# Editing an antibody Fv against a Microviridae nonstructural protein

The target is a nonstructural protein from unclassified Microviridae.

Target sequence: MILQIFSVRDVQAEAFMQPFFAPAIGAALRSLTDAVNDEKHEFSKHSSDYTLYHLGSFDDNTGMVIPEDTPKRIISCLELVMKTTN

Starting Fv, numbered sequentially along each chain: VH: QVQLVQSGAEVKKPGASVKVSCKASGYNFTRSKINWVRQATGQGLEWMGGMYPGERSSGYAQKFQGRVTMTTNTAISTAYMELSSLRSEDTAVYYCVRRQNDFDGDKLIVTLDPWGQGTLVTVSS VL: QSVLTQPPSASGTPGQRVTISCSGSSSDDDIYSISWYQQLPGTAPKLLIYSIDKRPSGVPDRFSGSKSGTSASLAIGGLQSEDEADYYCAAFLLQNQSTHVFGGGTRLTVL

Folding the sequences together gives this model.
Amino acid sequence: MILQIFSVRDVQAEAFMQPFFAPAIGAALRSLTDAVNDEKHEFSKHSSDYTLYHLGSFDDNTGMVIPEDTPKRIISCLELVMKTTN
Amino acid sequence: QVQLVQSGAEVKKPGASVKVSCKASGYNFTRSKINWVRQATGQGLEWMGGMYPGERSSGYAQKFQGRVTMTTNTAISTAYMELSSLRSEDTAVYYCVRRQNDFDGDKLIVTLDPWGQGTLVTVSS
Amino acid sequence: QSVLTQPPSASGTPGQRVTISCSGSSSDDDIYSISWYQQLPGTAPKLLIYSIDKRPSGVPDRFSGSKSGTSASLAIGGLQSEDEADYYCAAFLLQNQSTHVFGGGTRLTVL
């Protein structure tokens, strides 16, 4: 299976946070959206400070890590905010 | 009911600027992105950009970069779009529209709903 | 040049089924959330179909959506005179832009 490697860049820390794996970008987006819309999560408090990047892939059959040439910007956490009322 | 109500029609001369307002009600204004879309007479829809009121973060379509400014006044739940250096080809109906996000499984769903009623801007000598 | 391509026009007679296509560019990873908008003459666009094939409340079930490969389709069964409108597909472009793009629109005439 090819796993995708993601990280969130924190503008205030001027750094990428600990990377994480997901089978596809949609799974990463869902997990991140849950965090952004959890009032207790730091991502919900300053959503514009956090941006999702794709770092590369990992083949769990061969053990190979294939990085992007440079981290590829995907989406700001601000774009994943969901309304809580209609 | 969620509602977007826009300011009235405008007539402008070439070289002028126009500022269209969009008052939101029925939802948390700071938690949804407001987009601006225009439509010239007899033409298609053209995305201009969007503004996130709570974070004061905006993104503009490249065609409008340098001519458009999108702002908000969160105290009165109102978004603004200002377009400068107007030309006759800027004659169009300008819409504000709310963006909605949701998920179907692991699939991000992004829609534009509701739309404001539109604001006709006419640029003529 | 639009990222999403639609035929400029379509037509049918009452009771027919009409299909309107929406073709994406070769960059399928960027075309994420296809939706359809109906614009009746002199009115603002209205959300008709979202997430490829889902209908908001109040949209009749004779409107349906589908996807095959990089192409999305809107189908209108049991065509009625009030269906005469412009129809737009739209997508949210993820990577590098986080922007919205519209198809060129399809003018549907009911004969």

Every structure and change in binding described here is computed rather than measured.

## The CDR3 loops and their neighbours

What follows from heavy D106E/light F92L, where the aspartate rests on target G26 and A27 and the phenylalanine on target I75?

Prediction: The variant is far inferior to the start by the score, with no reliable bound structure. A longer acid may fit poorly, or leucine may cover target I75 less well than the ring.

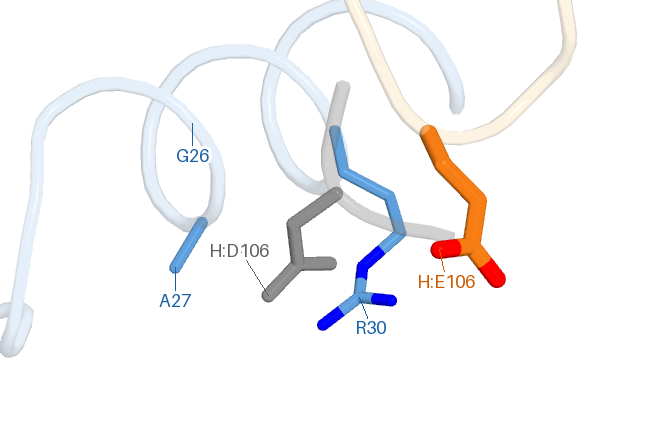
Heavy D106E near target G26, A27 and R30, with the old side chain gray, the new one orange and target residues blue. Dashes in these pictures mark polar contacts in a single prediction; the text counts only contacts that most of the models share.

Heavy R99 forms a salt bridge and a backbone hydrogen bond with target E79, while heavy N101 hydrogen-bonds to the backbone of target E79 and V81. What does heavy R99A/N101Y do?

Prediction: Predicted binding is much weaker, and the pose is uncertain. Alanine cannot keep the salt bridge and tyrosine adds considerable bulk, so either could be responsible.

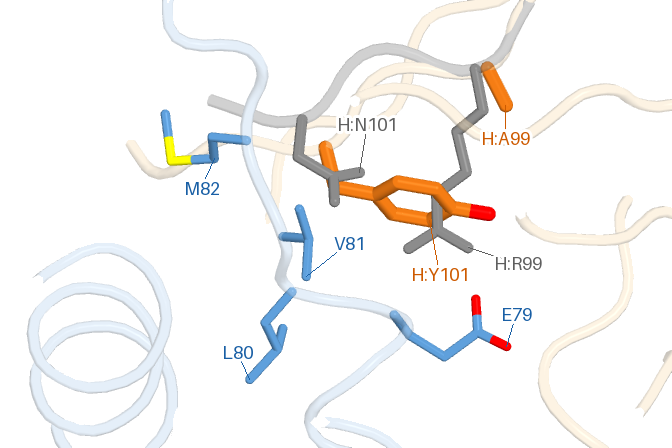
Heavy R99A/N101Y overlaid on the earlier pose, beside target E79 to M82.

How does heavy Y52I/L108H fare, given that the tyrosine lies against target L78 and V81 and the leucine grazes target L29 and L80?

Prediction: The predicted effect is strongly negative. No dependable pose emerges, but both losing a broad ring and adding a polar histidine could be costly beside these hydrophobic residues.

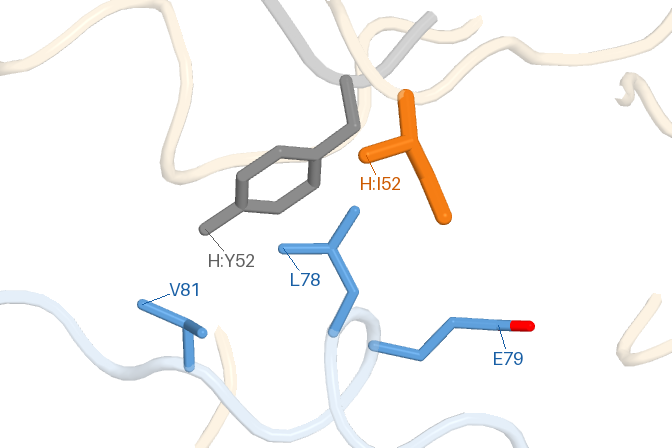
Heavy Y52I with target L78, E79 and V81.

What about heavy N101T/L108I, replacing the asparagine bonded to the target backbone and the leucine at the edge of target L29 and L80?

Prediction: Modelled affinity is far lower, with no clear placement. Both new side chains branch close to the backbone, which may distort the loop.

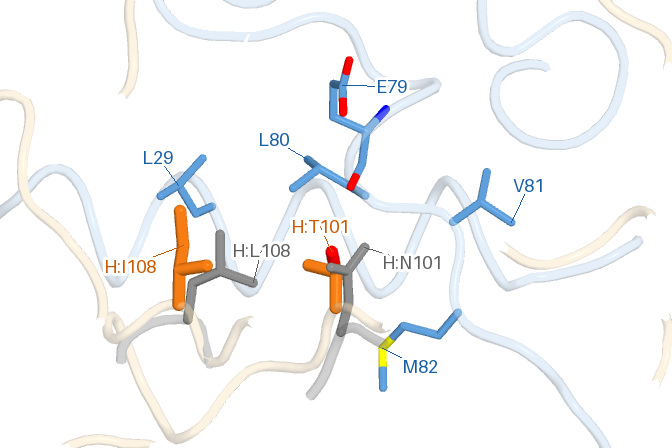
Heavy N101T/L108I overlaid on the earlier pose, near target L29 and E79 to M82.

Light S98 only skims target R73, I74, I75 and E79. What if it changes along with that same asparagine, in heavy N101Y/light S98L?

Prediction: Expected binding is much weaker and the complex is unresolved, so the start remains the running best. Suspicion falls on bulky or branched residues at heavy 101, though none has been tried alone.

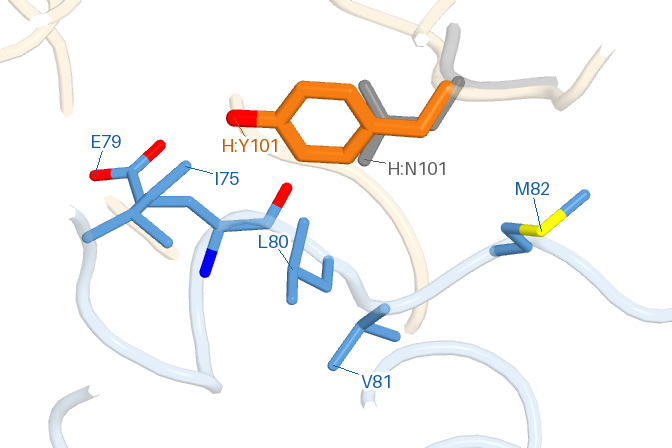
Heavy N101Y overlaid on the earlier pose, with target I75 and E79 to M82.

What comes of heavy D106W/light Q95I, where the aspartate meets target G26 and A27 and the glutamine hydrogen-bonds to target K72?

Prediction: Predicted binding is about unchanged, and neither edit is kept. Tryptophan extends its contacts to target P23 and A24, and isoleucine lies against target K72 and I74. This extra packing may be offset by losing the hydrogen bond and heavy D102's packing against target M82.

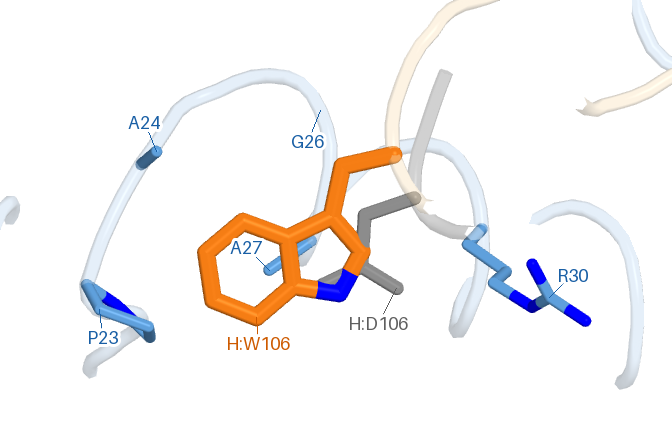
Heavy D106W with target P23, A24, G26 and A27.

What happens when heavy N101G alone removes the side chain from the residue hydrogen-bonded to target E79 and V81?

Prediction: Predicted affinity is higher, making this the running best. Glycine just brushes target M82 and K83, and the pose shifts, bringing heavy L108 onto target M82. Heavy E55 loses its hydrogen bond to target S48, while heavy R99 and D102 lose packing against target E79 and M82 respectively. Glycine's flexibility may let the loop settle more comfortably.

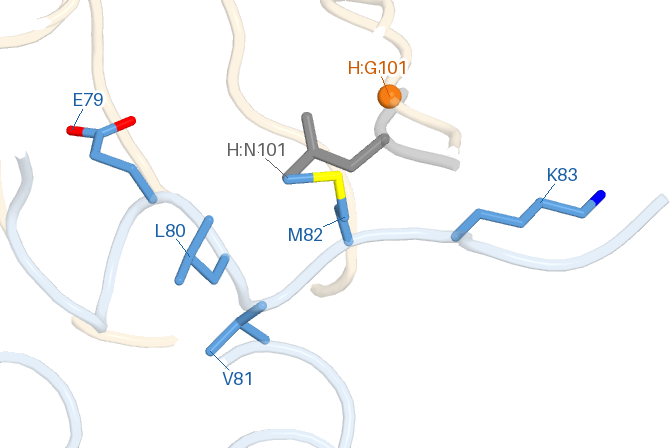
Heavy N101G beside target E79 to K83.

That glycine has only faint contact with target M82 and K83. What does adding a methyl group, heavy G101A, do?

Prediction: The computed effect is strongly negative, leaving no trustworthy pose. Size alone is an unlikely cause, since the larger asparagine is accommodated. The loop may need a backbone shape that glycine and asparagine adopt more readily than alanine, threonine or tyrosine.

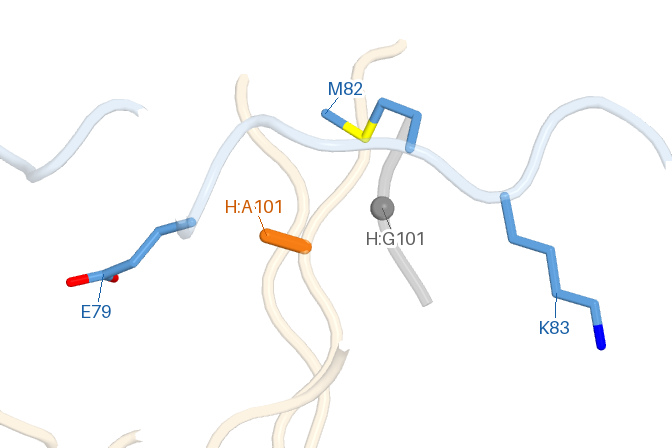
Heavy G101A with target E79, M82 and K83.

## Heavy CDR1 and the surrounding loops

Heavy K33 forms a salt bridge with target E79, and heavy S57 sits just within reach of target L78. How does heavy K33L/S57D compare?

Prediction: It is far inferior by the score and cannot be placed reliably. Removing a positive charge while adding a negative one may disfavor the approach to target E79 in this background.

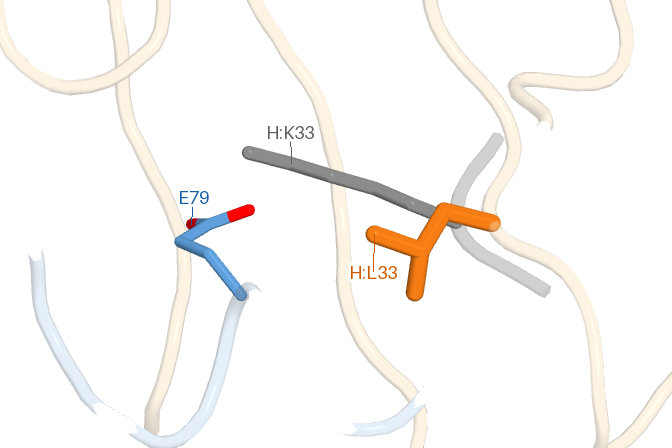
Heavy K33L overlaid on the earlier pose, beside target E79.

What results from heavy D102T/light S98L, with the aspartate grazing target M82 and T85 and the serine now against target E79?

Prediction: Modelled binding is much weaker, with no settled pose. Leucine may crowd the target's acid, consistent with the other light S98L variant, but neither isolates it.

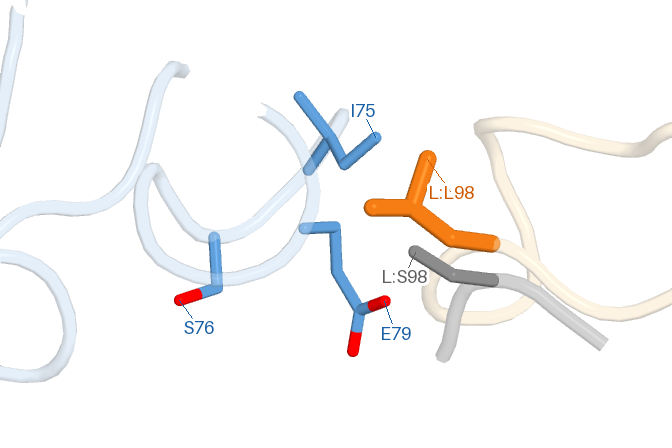
Light S98L overlaid on the earlier pose, with target I75, S76 and E79.

Heavy R31 hydrogen-bonds to target N37, and light L94 loosely borders target I25, L29, I74 and I75. What does heavy R31Q/light L94Y bring?

Prediction: Far lower affinity is predicted, and the bound arrangement is unclear. Tyrosine may be too large for that hydrophobic patch, or glutamine may lack the charge and reach needed at heavy 31.

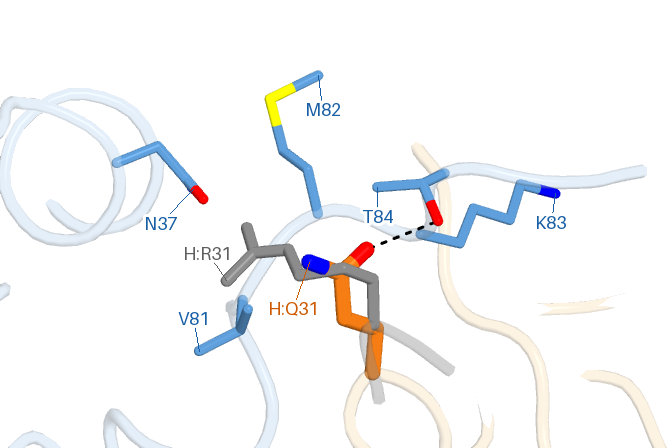
Heavy R31Q with target N37 and V81 to T84.

What of heavy D106S/light Q95Y, where the aspartate still rests on target G26 and A27 and the glutamine leans on target K72?

Prediction: A large negative effect is predicted, without a credible pose. Serine may offer too little surface to the start of the target helix, but its effect cannot be separated from the tyrosine's.

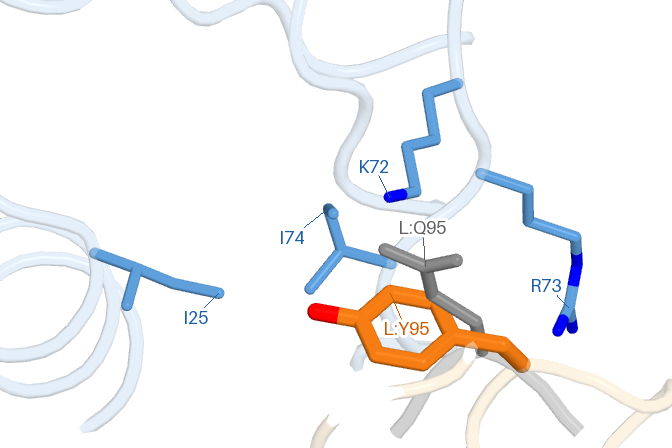
Light Q95Y with target I25, K72, R73 and I74.

How does the single edit heavy D102S fare, at an aspartate in marginal contact with target M82 and T85?

Prediction: Expected binding is far weaker, and no firm pose results. Those slight contacts do not explain it. The aspartate may support the loop's shape or charge balance, which would also fit the variant carrying heavy D102T.

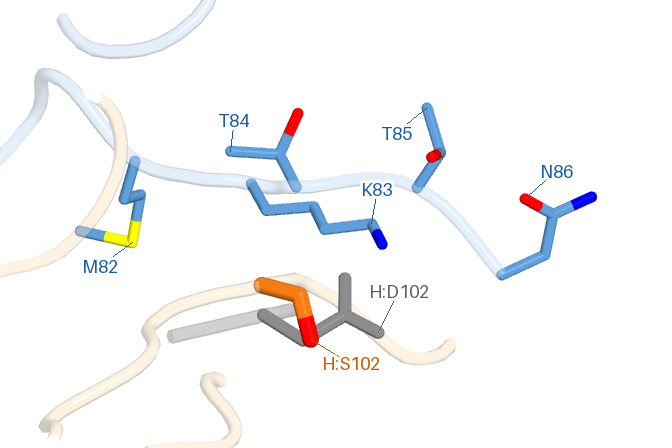
Heavy D102S overlaid on the earlier pose, along target M82 to N86.

What if heavy R31K swaps the arginine bonded to target N37 for another positive residue?

Prediction: The variant is about level by the score and is not carried forward. Lysine's backbone hydrogen-bonds to the backbone of target K83. Either long, basic side chain appears acceptable here.

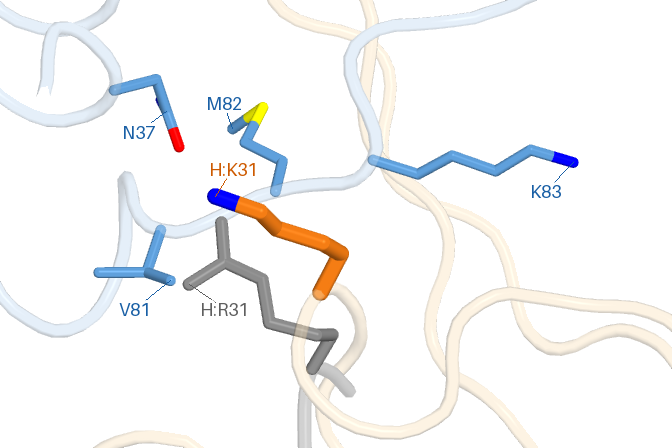
Heavy R31K with target N37, V81, M82 and K83.

What does heavy K33L/light Q95Y do, replacing the lysine paired with target E79 and the glutamine against target K72?

Prediction: Predicted binding is stronger, and both edits join heavy N101G in the running best. Leucine gives up the salt bridge and meets target L78. Tyrosine covers target I25, K72 and I74, with a backbone-to-backbone hydrogen bond to I74. Heavy E55 moves from target L78 to H46 and S47, bonding to the latter's backbone.

Added hydrophobic contact is a plausible reason. Each edit appears earlier in a far inferior pair, so partners evidently matter, and neither earns the credit alone.

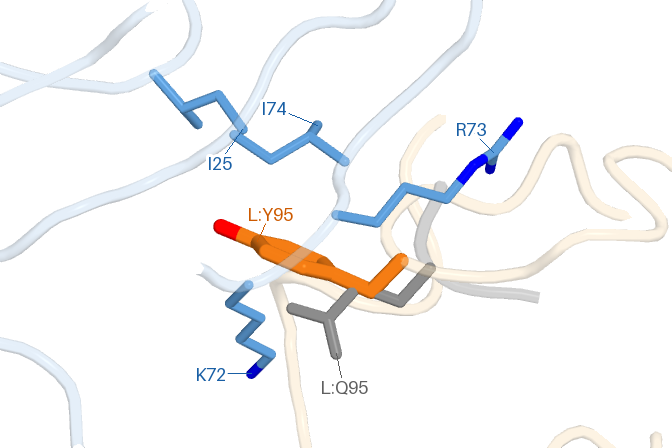
Light Q95Y beside target I25 and K72 to I74.

## Heavy CDR2 and the neighbouring loops

Heavy S57 lightly contacts target S48 and L78, and light T99 sits against target E79. What follows from heavy S57D/light T99P?

Prediction: The predicted effect is positive, so both edits enter the running best. Aspartate nestles against target H46, S48 and L78, hydrogen-bonding to the S47 and S48 backbone and the S48 side chain. Proline lies on target I75 and E79. Target E79 also gains packing from light F92 and a hydrogen bond from light H100, while heavy R99 bonds to the backbone of target V81. Heavy Y52 leaves target L78, and heavy E55 loses its target H46 contact and S47 bond.

A carboxylate suits backbone amides and a serine hydroxyl, and proline may steady its loop. Heavy L33 and D57, far inferior together earlier, now coexist, possibly helped by the light-chain edits.

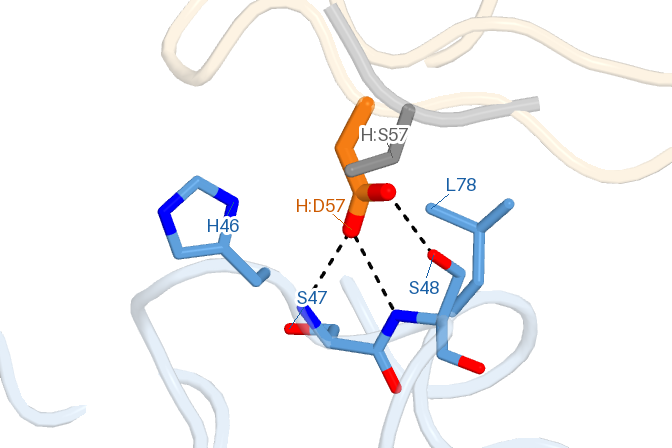
Heavy S57D with target H46, S47, S48 and L78.

Heavy R31 now forms a salt bridge with target E39 and touches target K83, while heavy S58 skims target S48 and L78. How does heavy R31N/S58A compare?

Prediction: Computed affinity is essentially the same, and the running best stands. Asparagine stays against target K83 and hydrogen-bonds to the backbone of target T84, perhaps compensating for the salt bridge. Alanine remains as peripheral as serine.

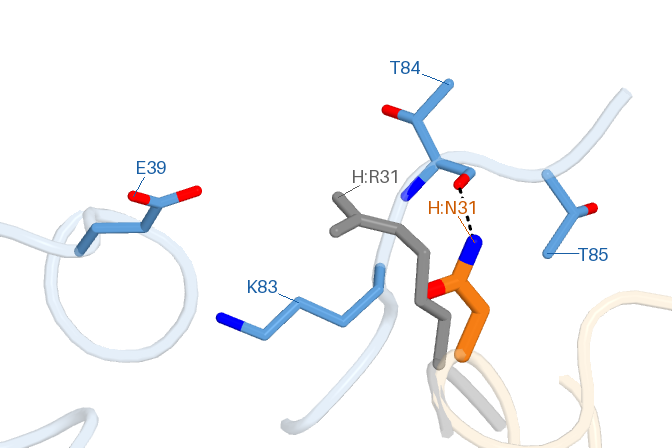
Heavy R31N with target E39, K83, T84 and T85.

What about heavy E55Y/light Q97E, where the glutamate lies against target K45 and the glutamine grazes target R73?

Prediction: Predicted binding is weaker, so the edits are dropped. Tyrosine contacts target S44 and K45, light E97 still hardly reaches target R73, and heavy L33 gains target V81. The added packing does not explain the decline, though removing an acid beside target K45 may contribute.

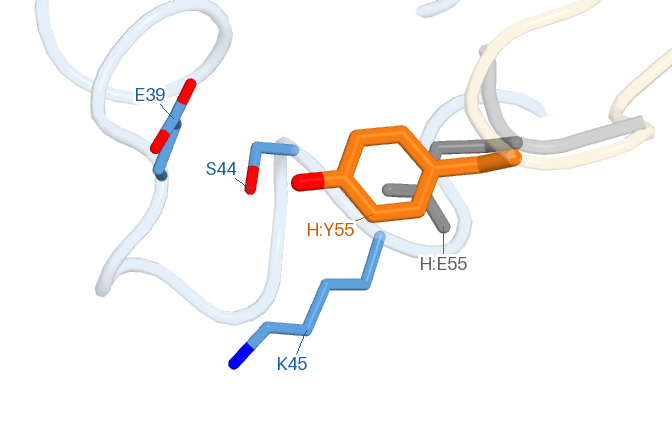
Heavy E55Y with target E39, S44 and K45.

## The whole interface

The overall best design carries heavy K33L/S57D/N101G and light Q95Y/T99P. Its predicted binding is far stronger than the start's, with moderate confidence in the modelled interface.

Final sequence: VH: QVQLVQSGAEVKKPGASVKVSCKASGYNFTRSLINWVRQATGQGLEWMGGMYPGERDSGYAQKFQGRVTMTTNTAISTAYMELSSLRSEDTAVYYCVRRQGDFDGDKLIVTLDPWGQGTLVTVSS VL: QSVLTQPPSASGTPGQRVTISCSGSSSDDDIYSISWYQQLPGTAPKLLIYSIDKRPSGVPDRFSGSKSGTSASLAIGGLQSEDEADYYCAAFLLYNQSPHVFGGGTRLTVL

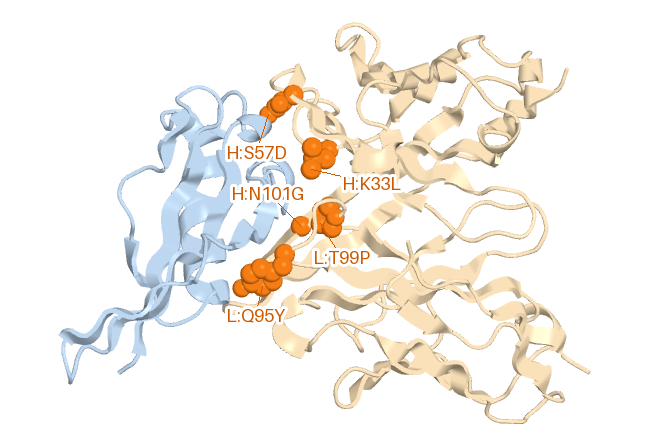
The final complex, with the target pale blue, the binder pale orange and side chains that differ from the start as orange spheres.

What does this target want from a binder?

The predictions favor hydrophobic and aromatic cover: light F92, L94, Y95 and P99 over target I25, L29, I74 and I75, heavy L33 and Y52 on target L78 and V81, and heavy F103 and L108 around target M82. They also favor polar anchors, with an aspartate at heavy 57 for target S47 and S48, and heavy R99 and light H100 for target E79.

In the heavy CDR3 loop, single edits support glycine at 101 and aspartate at 102 despite their sparse contacts, and argue against alanine and serine there respectively. Heavy 31 is more permissive, accepting arginine, lysine or asparagine. Paired edits suggest, less certainly, avoiding leucine at light 98, tyrosine at light 94 or heavy 55, and loss of the rings at heavy 52 and light 92. Heavy L33, heavy D57 and light Y95 are favored as part of this combination, and their predicted benefit should not be assumed elsewhere.